An aspartate near the end of a helix was the most distinctive residue of this site, a negative charge right beside a patch of leucines. It belonged to the target, a bacterial PIN family protein that is the putative toxin of a toxin-antitoxin system.

Target sequence: MKIVLDTNVLISALFWHGLPHKLLRLIEKGTFTLCITTVLLEELRDVLSRPFFLSRIKERKTSCEELLAAILDMAELYPDKKIDSVIKNDPDDDKVLSCALVSGAKYIITGDPHLLKLKNWSDISILTPHQFLNLIK

Starting minibinder, 93 residues: MKFSKKFKRRMERIIRKIEKVLEKNPNLRHAIFFRDILEAILQVVLRVRRRLERDGDDDDDEKRFIRRVIRMLRRIIRKIEALIRELEQQQQQ

Predicted structure:
């Protein structure tokens, strides 16, 4: 089963315990296939480069590049696909939708209200981590 | 950080994924992005190698895997740098 995580869900999974972290563990076990594009990986790198996250990375005696390598290892990497804008005022949401289209993912996992409002888009279900984990029990 | 057959296989998988994406959609920004990631990984691996040599660790298998990983990283970095030069020339023309 192919899924897409938005950048905030990925960040939460990497740094905090909770439902996003449980999703990442299931991906590591091979229960789901994480799909990512280069643009989303760049977005992840940019967030990881912020001072707050750099300090937490240093405390863990790791690096931004090691975290990106871990994501690259567990995920399927896809080329970017341009799509027409779906959500006005949030082109970053178009990156997540585009990733789901190019990968053939059936689920997008996000906390973003703009994406969640779509519910279903192009046969892709858009859910919170809580909703998704409850659905697959 | 331990260098093992598992770590070597991990690096092989990552390199293959990067090659595939850059072959399907050659893009200067993305080639630079992946080159920088791989260079940073190479620097981490080189620092670990230096520490192992200083500490006198005699694990021959670990030394073999670290040498192979370094060789793989240098090879792909050179390949991506050649791609970057090619893409830069296309932009100038």
């Amino acid at each position: 089963m192919k899924i897409v995580l938005d950048t905030n869900v990925l960040i939460s999974a990497l740094f905090w315990h909770g439902l996003p972290h449980k999703l990442l563990r299931l991906i590591e076990k091979g229960t789901f296939t994480l799909c990512i594009t280069t643009v989303l990986l760049e977005e992840l790198r940019d967030v990881l480069s912020r001072p707050f996250f750099l300090s937490r990375i240093k405390e863990r005696k790791t690096s931004c590049e090691e975290l990106l390598a871990a994501i690259l290892d567990m995920a399927e990497l896809y080329p970017d696909k341009k799509i027409d804008s779906v959500i006005k005022n949030d082109p970053d949401d178009d990156k997540v939708l585009s990733c789901a289209l190019v990968s053939g993912a059936k689920y997008i996992i996000t906390g973003d209200p703009h994406l969640l409002k779509l519910k279903n888009w192009s046969d892709i279900s858009i859910l919170t981590p809580h909703q998704f984990l409850n659905l697959i029990k | 950080m331990k260098f093992s057959k598992k770590f070597k296989r991990r690096m092989e998988r990552i390199i293959r994924k990067i090659e595939k994406v850059l072959e399907k959609n050659p893009n200067l920004r993305h080639a630079i992005f992946f080159r920088d990631i791989l260079e940073a990984i190479l620097q981490v691996v080189l620092r670990v190698r230096r520490r192992l040599e200083r500490d006198g660790d005699d694990d021959d298998d670990e030394k073999r895997f670290i040498r192979r990983v370094i060789r793989m990283l240098r090879r792909i970095i050179r390949k991506i740098e050649a791609l970057i030069r090619e893409l830069e020339q296309q932009q100038q023309q």

All structures here were predicted, and all binding outcomes were computed from them rather than measured.

The binder's first helix met that aspartate, Asp73, with Arg10 and Arg13, and laid Ile14, Lys17 and Val21 along the adjoining surface. Its second helix set Phe33 and Phe34 against target Thr38 and Leu41. Every substitution was made in the binder and judged against the baseline, the best design at the time.

## Variant 1: positions 29, 34 and 37

Arginine 29 to lysine, phenylalanine 34 to asparagine and isoleucine 37 to tyrosine were together predicted to be strongly affinity-reducing. Lys29 lost the salt bridge to target Glu42, and Asn34 gave up the ring's packing against target Leu41, Leu72 and Leu77. Tyr37 added hydrogen bonds to the target backbone at Glu65 and Ala69, apparently too little compensation. The starting design remained the baseline.

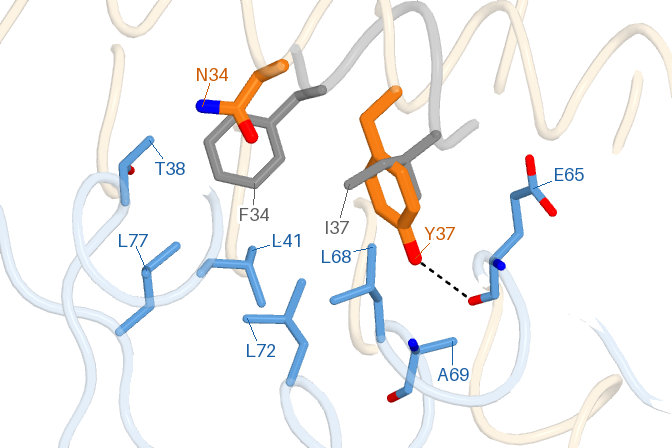
Isoleucine 37 to tyrosine and phenylalanine 34 to asparagine, with old side chains in gray, new ones in orange and target residues, including Thr38, Glu65 and Leu68, in blue. Dashes in these pictures mark polar contacts in a single prediction; the discussion ignores those that don't recur across predictions.

## Variant 2: position 34

Against the baseline, phenylalanine 34 to tyrosine improved predicted binding. The ring still lay against target Thr38, Leu41 and Leu72, though no longer Leu77, and now hydrogen-bonded to Thr38. Binder Lys24 also reached target Pro79. Tyrosine probably suited this spot because it offered a ring to the leucines and a hydroxyl to the threonine. This became the baseline.

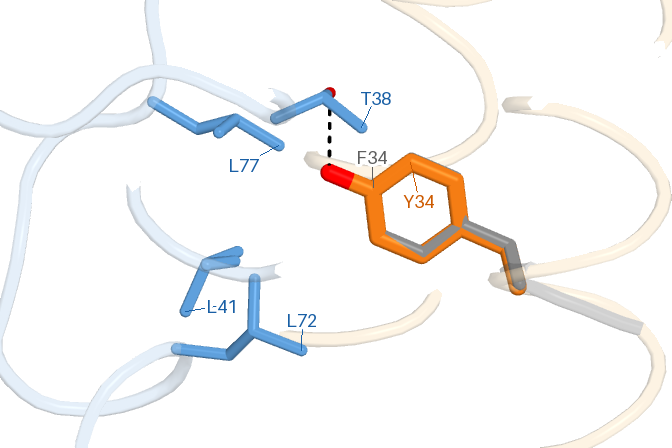
Phenylalanine 34 to tyrosine, with target Thr38, Leu41, Leu72 and Leu77.

## Variant 3: position 21

Valine 21 to tyrosine was expected to leave affinity about the same. The tyrosine kept valine's contact with target Leu77, reached Pro79 and hydrogen-bonded to Thr38. Binder Arg29 and His30 engaged target Asp80, while binder Lys24 left Pro79. The added contacts brought no clear benefit, and valine stayed.

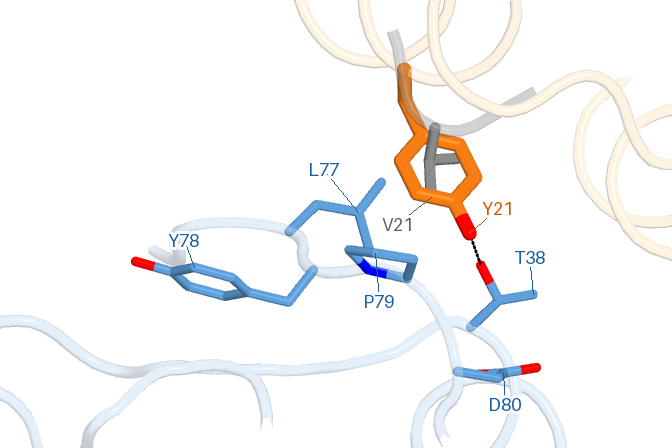
Valine 21 to tyrosine, with target Thr38 and Leu77 through Asp80.

## Variant 4: positions 29 and 33

Arginine 29 to tyrosine with phenylalanine 33 to leucine was computed to be affinity-reducing. The salt bridge to target Glu42 disappeared, and Leu33 held target Glu42 and Arg45 without reaching Thr38 and Leu41 as the ring had. The missing charge, the smaller side chain or both could have been responsible, and neither substitution was kept.

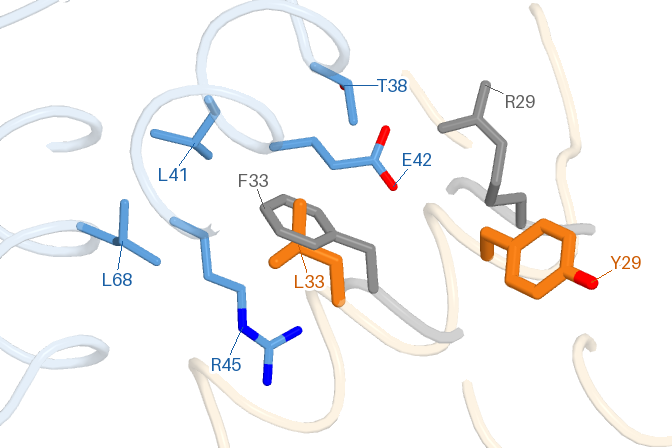
Phenylalanine 33 to leucine and arginine 29 to tyrosine, with target Thr38, Leu41, Glu42 and Arg45.

## Variant 5: positions 30, 33 and 34

Relative to the baseline, histidine 30 to leucine, phenylalanine 33 to tyrosine and tyrosine 34 to valine greatly diminished modelled binding. The binder shifted, with Leu30 facing target Leu77 and Pro79 where histidine had met Thr38. Neither Tyr33 nor Val34 held target Leu41, and the hydrogen bond to Thr38 was gone. Disturbing the neighbouring rings together may have unseated the helix. The set was dropped.

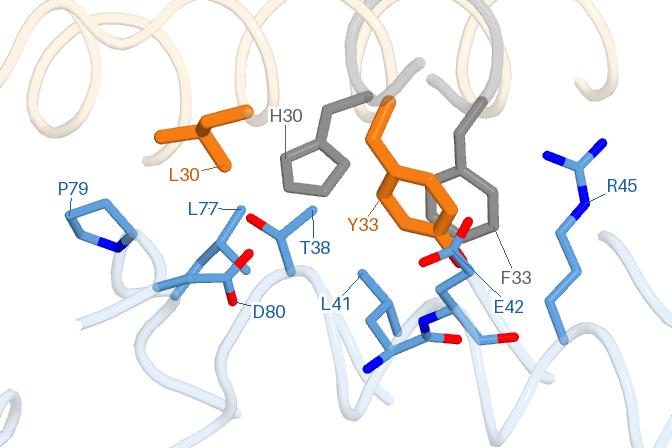
Phenylalanine 33 to tyrosine and histidine 30 to leucine, with target Thr38, Glu42, Leu77 and Pro79.

## Variant 6: positions 17 and 18

Lysine 17 to alanine with isoleucine 18 to valine was expected to lower affinity. The lysine had hydrogen-bonded to the target backbone at Leu72, Asp73 and Ala75, whereas alanine kept only the contact with Leu77. Carbonyls exposed at a helix end suit an ammonium group, so that loss seemed the likelier cause, position 18 making only glancing contact before and after. Both substitutions were discarded.

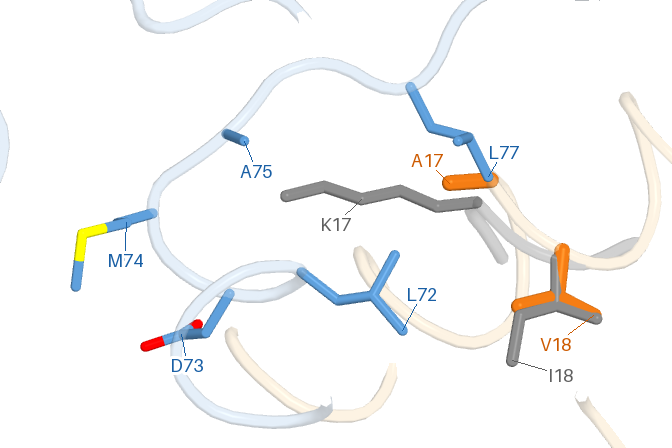
Lysine 17 to alanine and isoleucine 18 to valine, with target Leu72, Asp73, Ala75 and Leu77.

## Variant 7: positions 10 and 33

The prediction for arginine 10 to glutamate with phenylalanine 33 to tryptophan was a large loss of affinity. The binder could no longer be placed reliably, leaving no new contacts to read. Glutamate would have turned a salt bridge with target Asp73 into repulsion, and tryptophan may have crowded phenylalanine's place by target Thr38 and Leu41. The baseline stood.

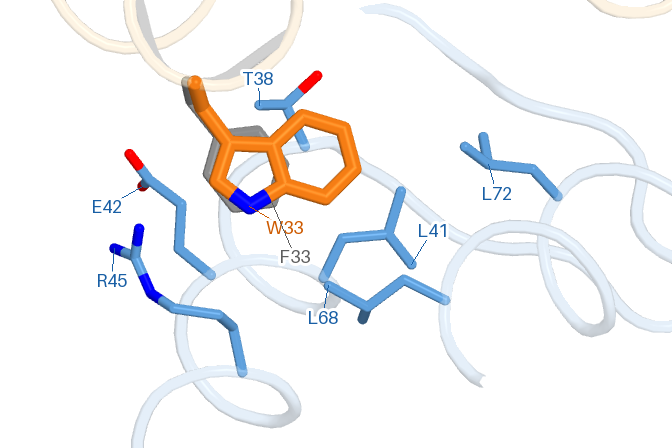
Phenylalanine 33 to tryptophan, overlaid on the earlier design's pose, with target Thr38, Leu41, Glu42 and Arg45.

## Variant 8: positions 25, 37 and 41

Compared with the baseline, asparagine 25 to glutamine, isoleucine 37 to leucine and isoleucine 41 to leucine gave better predicted binding. In the binder's loop, the longer Gln25 settled onto target Pro79 and Asp80, which asparagine had only grazed, and hydrogen-bonded to the Asp80 backbone. Leu37 kept target Leu68 and added Glu65, while the binder's Leu41 covered target Glu65, Glu66 and Ala69, a surface isoleucine had scarcely reached.

Binder His30 also hydrogen-bonded to Asp80, though Tyr34 lost target Leu72. Small changes in reach and branching seemed to improve the fit, but their shares could not be separated. All three were carried forward.

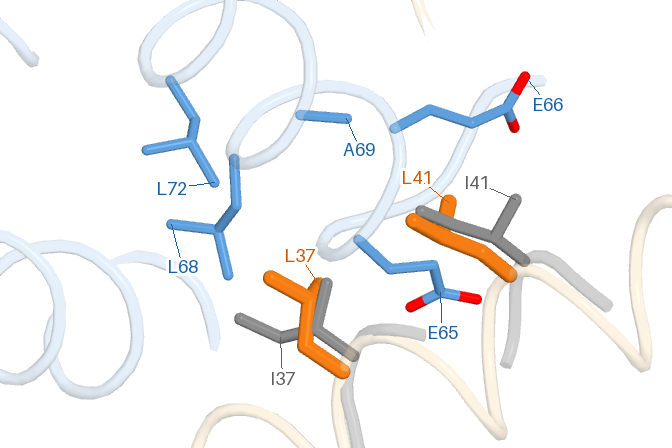
Isoleucines 37 and 41 to leucine, with target Glu65, Glu66, Leu68 and Ala69.

## Variant 9: positions 37 and 44

Leucine 37 to phenylalanine with valine 44 to glutamine was expected to leave affinity essentially intact. Phe37 added target Ala69, and Gln44 hydrogen-bonded to target Ser63 and Glu65 where valine had made little contact. Binder Leu41, however, lost target Glu66 and Ala69, perhaps cancelling the gains. The pair was not adopted.

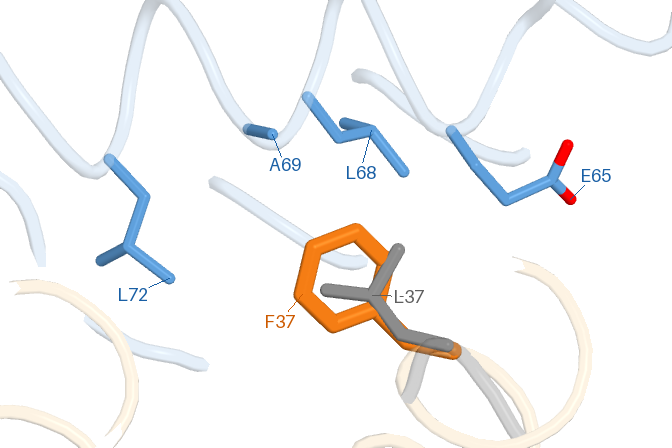
Leucine 37 to phenylalanine, with target Glu65, Leu68, Ala69 and Leu72.

## Variant 10: positions 17 and 34

Lysine 17 to phenylalanine with tyrosine 34 to arginine was computed to be severely affinity-reducing. No dependable arrangement of the complex emerged. On chemical grounds, a phenyl ring could not replace lysine's hydrogen bonds to the target backbone, and arginine would have brought charge against target Leu41. The baseline was unchanged.

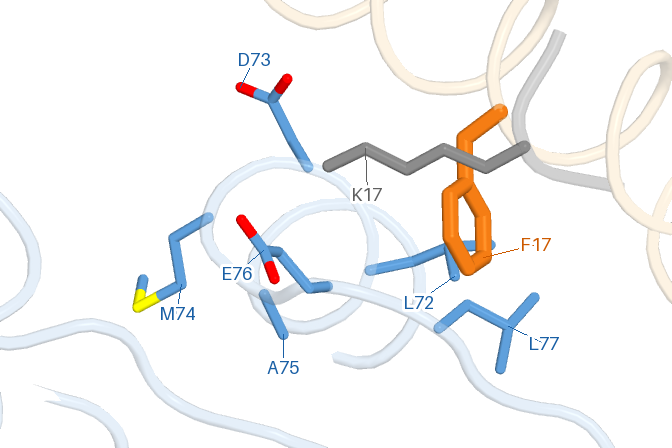
Lysine 17 to phenylalanine, overlaid on the earlier design's pose, with target Leu72 through Leu77.

## Variant 11: positions 40 and 48

Judged against the baseline, alanine 40 to glycine with valine 48 to arginine improved modelled binding. Gly40 largely gave up alanine's contact with target Glu65, and neither residue at 48 engaged the target consistently. Elsewhere, binder Arg10 gained target Ala69 and binder Val44 gained target Glu66. The helices may have settled differently, but the contacts did not clearly explain the gain. This became the baseline.

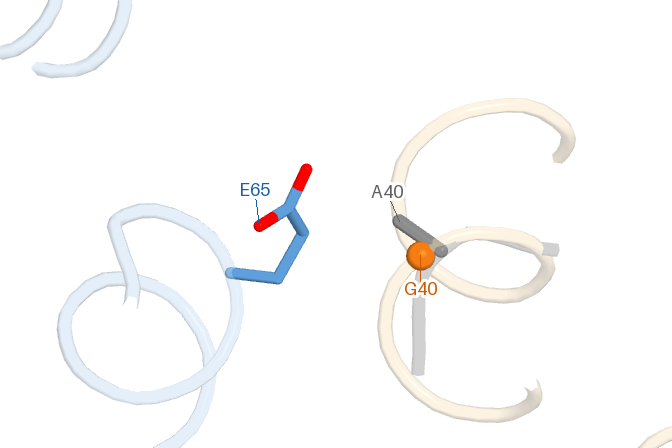
Alanine 40 to glycine, with target Glu65.

## Variant 12: positions 13 and 25

Arginine 13 to histidine with glutamine 25 to tyrosine was expected to leave affinity much as it was. His13 replaced the salt bridge to target Asp73 with a hydrogen bond, and Tyr25 kept target Pro79 but lost Asp80. Binder Val21 and Lys24 left Pro79, while Met1 reached target Glu66. Both replacements apparently preserved enough of the old roles, but neither was kept.

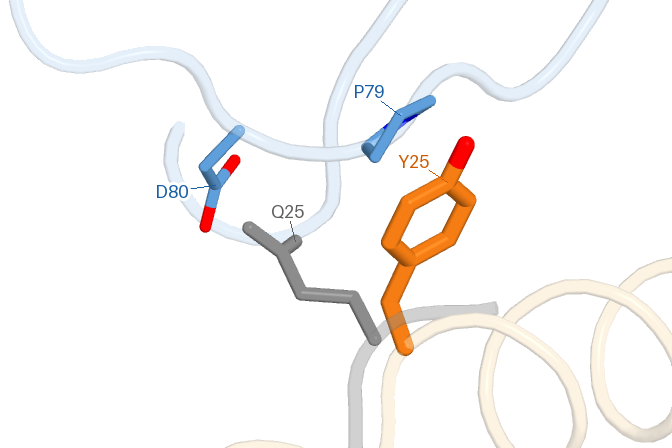
Glutamine 25 to tyrosine, with target Pro79 and Asp80.

## Variant 13: positions 25, 33 and 41

Glutamine 25 to aspartate, phenylalanine 33 to leucine and leucine 41 to valine were predicted to be affinity-reducing. Asp25 put a negative charge beside target Asp80 in place of a hydrogen bond. Leu33 again fell short of target Thr38 and Leu41, and the binder's Val41 only brushed target Glu65 and Ala69. Any of these could have contributed, and the set was discarded.

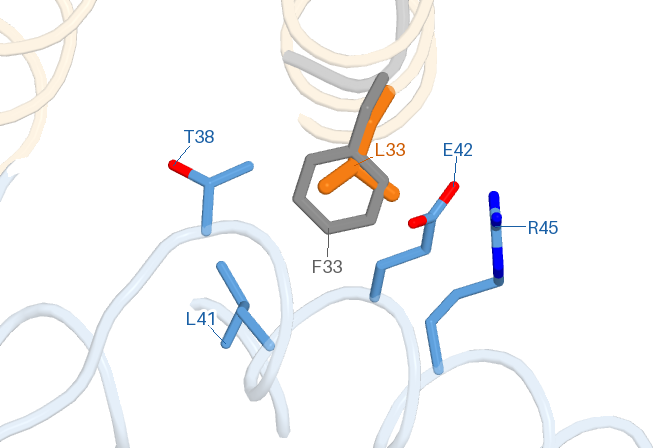
Phenylalanine 33 to leucine, with target Thr38, Leu41, Glu42 and Arg45.

## Variant 14: positions 13, 14 and 21

Against the baseline, arginine 13 to alanine, isoleucine 14 to glutamate and valine 21 to methionine sharply diminished computed binding. The binder moved, Ala13 lost the salt bridge to target Asp73, and Met21 held target Leu77 but not Pro79. Ile14 had nestled against target Ala69, Leu72 and Asp73, whereas glutamate hardly made contact, probably being ill suited to a nonpolar patch beside an acid. Nothing was carried forward.

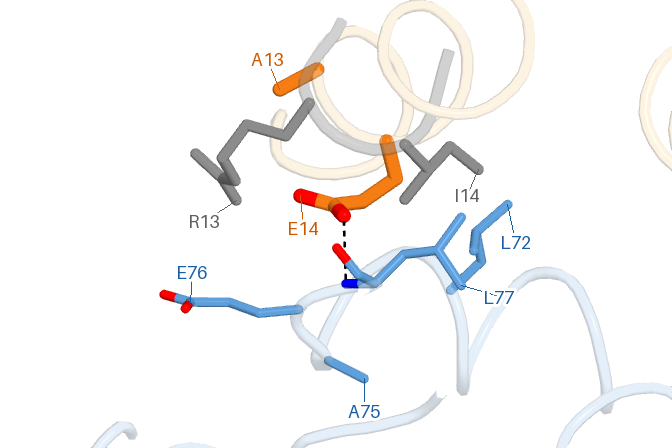
Isoleucine 14 to glutamate and arginine 13 to alanine, with the old binder overlaid on the new pose near target Leu72, Ala75, Glu76 and Leu77.

## Variant 15: position 24

Lysine 24 to isoleucine was expected to make little difference to affinity. Both side chains rested on target Pro79, suggesting that this contact needed no charge. Binder Met1 gained target Glu66, and binder Arg10 lost target Ala69. Lysine stayed.

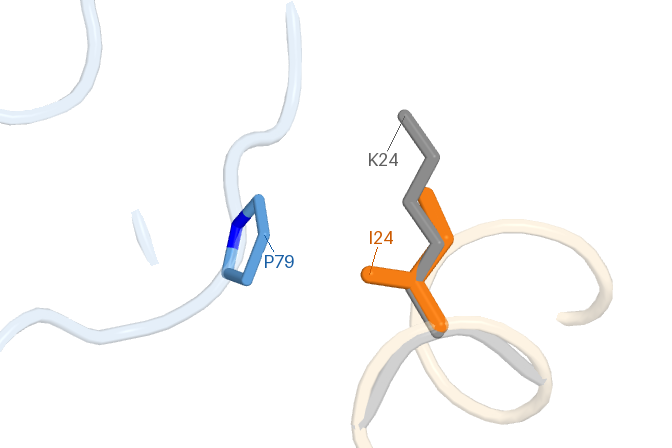
Lysine 24 to isoleucine, with target Pro79.

## Variant 16: position 34

Tyrosine 34 to threonine was computed to be affinity-reducing. The hydrogen bond to target Thr38 and the packing against Thr38 and Leu41 vanished, and binder Arg10 lost target Ala69. Threonine had a hydroxyl too, but presumably lacked the reach and surface of the ring. Tyrosine was retained.

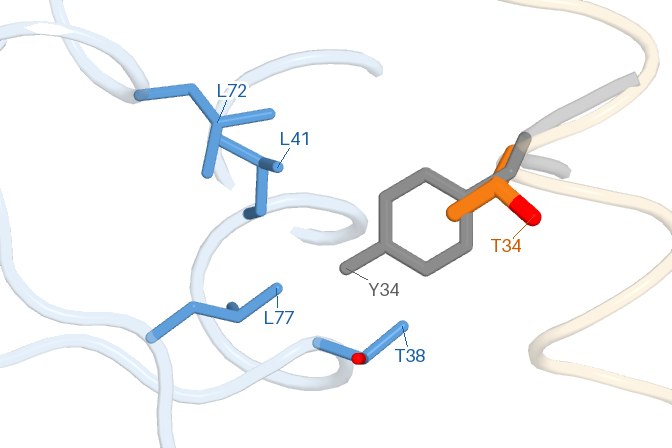
Tyrosine 34 to threonine, with target Thr38, Leu41, Leu72 and Leu77.

## Variant 17: positions 13, 17 and 21

Relative to the baseline, arginine 13 to glutamate, lysine 17 to valine and valine 21 to glycine gave far weaker predicted binding. Glu13 and Gly21 had no lasting contacts, and Val17 lay against target Leu77 and Pro79 without lysine's backbone hydrogen bonds. The binder slid, bringing its Ser4 and Phe7 to target Asp73, while Arg10 exchanged its salt bridge there for a backbone hydrogen bond. The first helix seemed to have lost its register, and the variant was dropped.

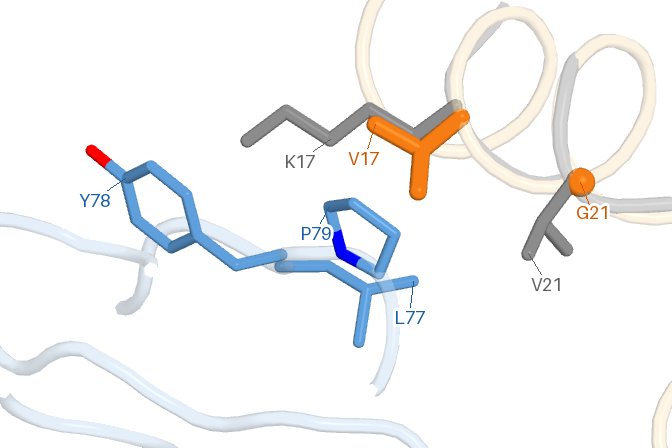
Lysine 17 to valine and valine 21 to glycine, with the old binder overlaid on the new pose near target Leu77, Tyr78 and Pro79.

## Variant 18: positions 18 and 34

Isoleucine 18 to serine with tyrosine 34 to asparagine was expected to lower affinity greatly. Ile18 had by now come to rest on target Leu72, and Tyr34 had held target Thr38 and Leu41, but neither small polar replacement kept a steady contact. Binder Val21 and Lys24 also came away from the target's Leu77 to Pro79 stretch. New contacts from binder Lys6, Phe7 and Arg13 apparently could not offset the lost nonpolar packing, and the baseline stood.

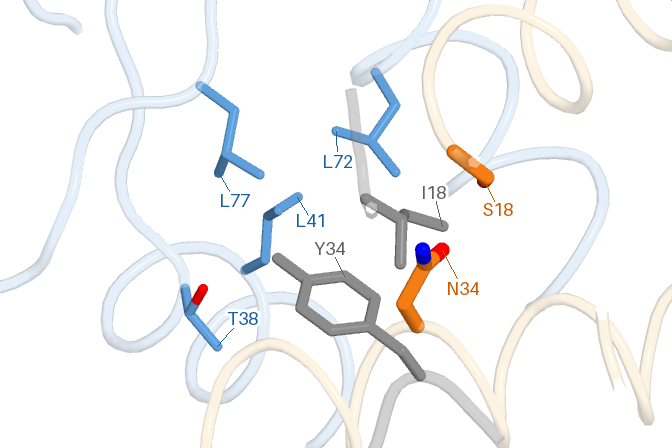
Tyrosine 34 to asparagine and isoleucine 18 to serine, with target Thr38, Leu41, Leu72 and Leu77.

## The resulting design

The best design was variant 11, with predicted binding far better than the start and a confidently modelled interface. It differed from the start in carrying Gln25, Tyr34, Leu37, Gly40, Leu41 and Arg48.

Final sequence: MKFSKKFKRRMERIIRKIEKVLEKQPNLRHAIFYRDLLEGLLQVVLRRRRRLERDGDDDDDEKRFIRRVIRMLRRIIRKIEALIRELEQQQQQ

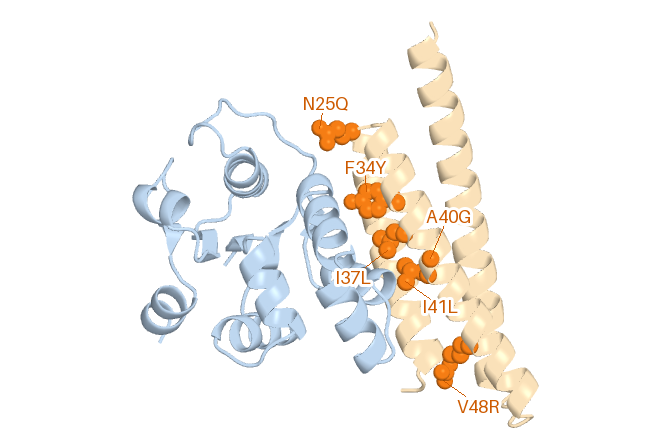
The whole final complex, with the target pale blue, the binder pale orange and side chains that differ from the start as orange spheres.

## What the target wanted

The predictions favored aromatic rings at binder positions 33 and 34, against target Thr38 and Leu41. The cleanest evidence was at 34, where single substitutions put tyrosine above both phenylalanine and threonine. Phenylalanine appeared preferable at 33, though it was only ever replaced alongside other residues.

On the first helix, combined substitutions pointed to Arg10 and a hydrogen-bond donor at 13 facing target Asp73, Lys17 at the target's helix end, and nonpolar side chains at 14, 18 and 21 over target Leu72 and Leu77. Around the rim, the favored design had Gln25 at target Pro79 and Asp80, Arg29 at target Glu42, and leucines at 37 and 41 along target Glu65 to Ala69. Binder positions 21, 24, 25, 37 and 44 allowed some variety.

The predictions argued against acidic side chains near target Asp73 or Asp80, small or charged replacements for the binder's rings, and removal of Lys17.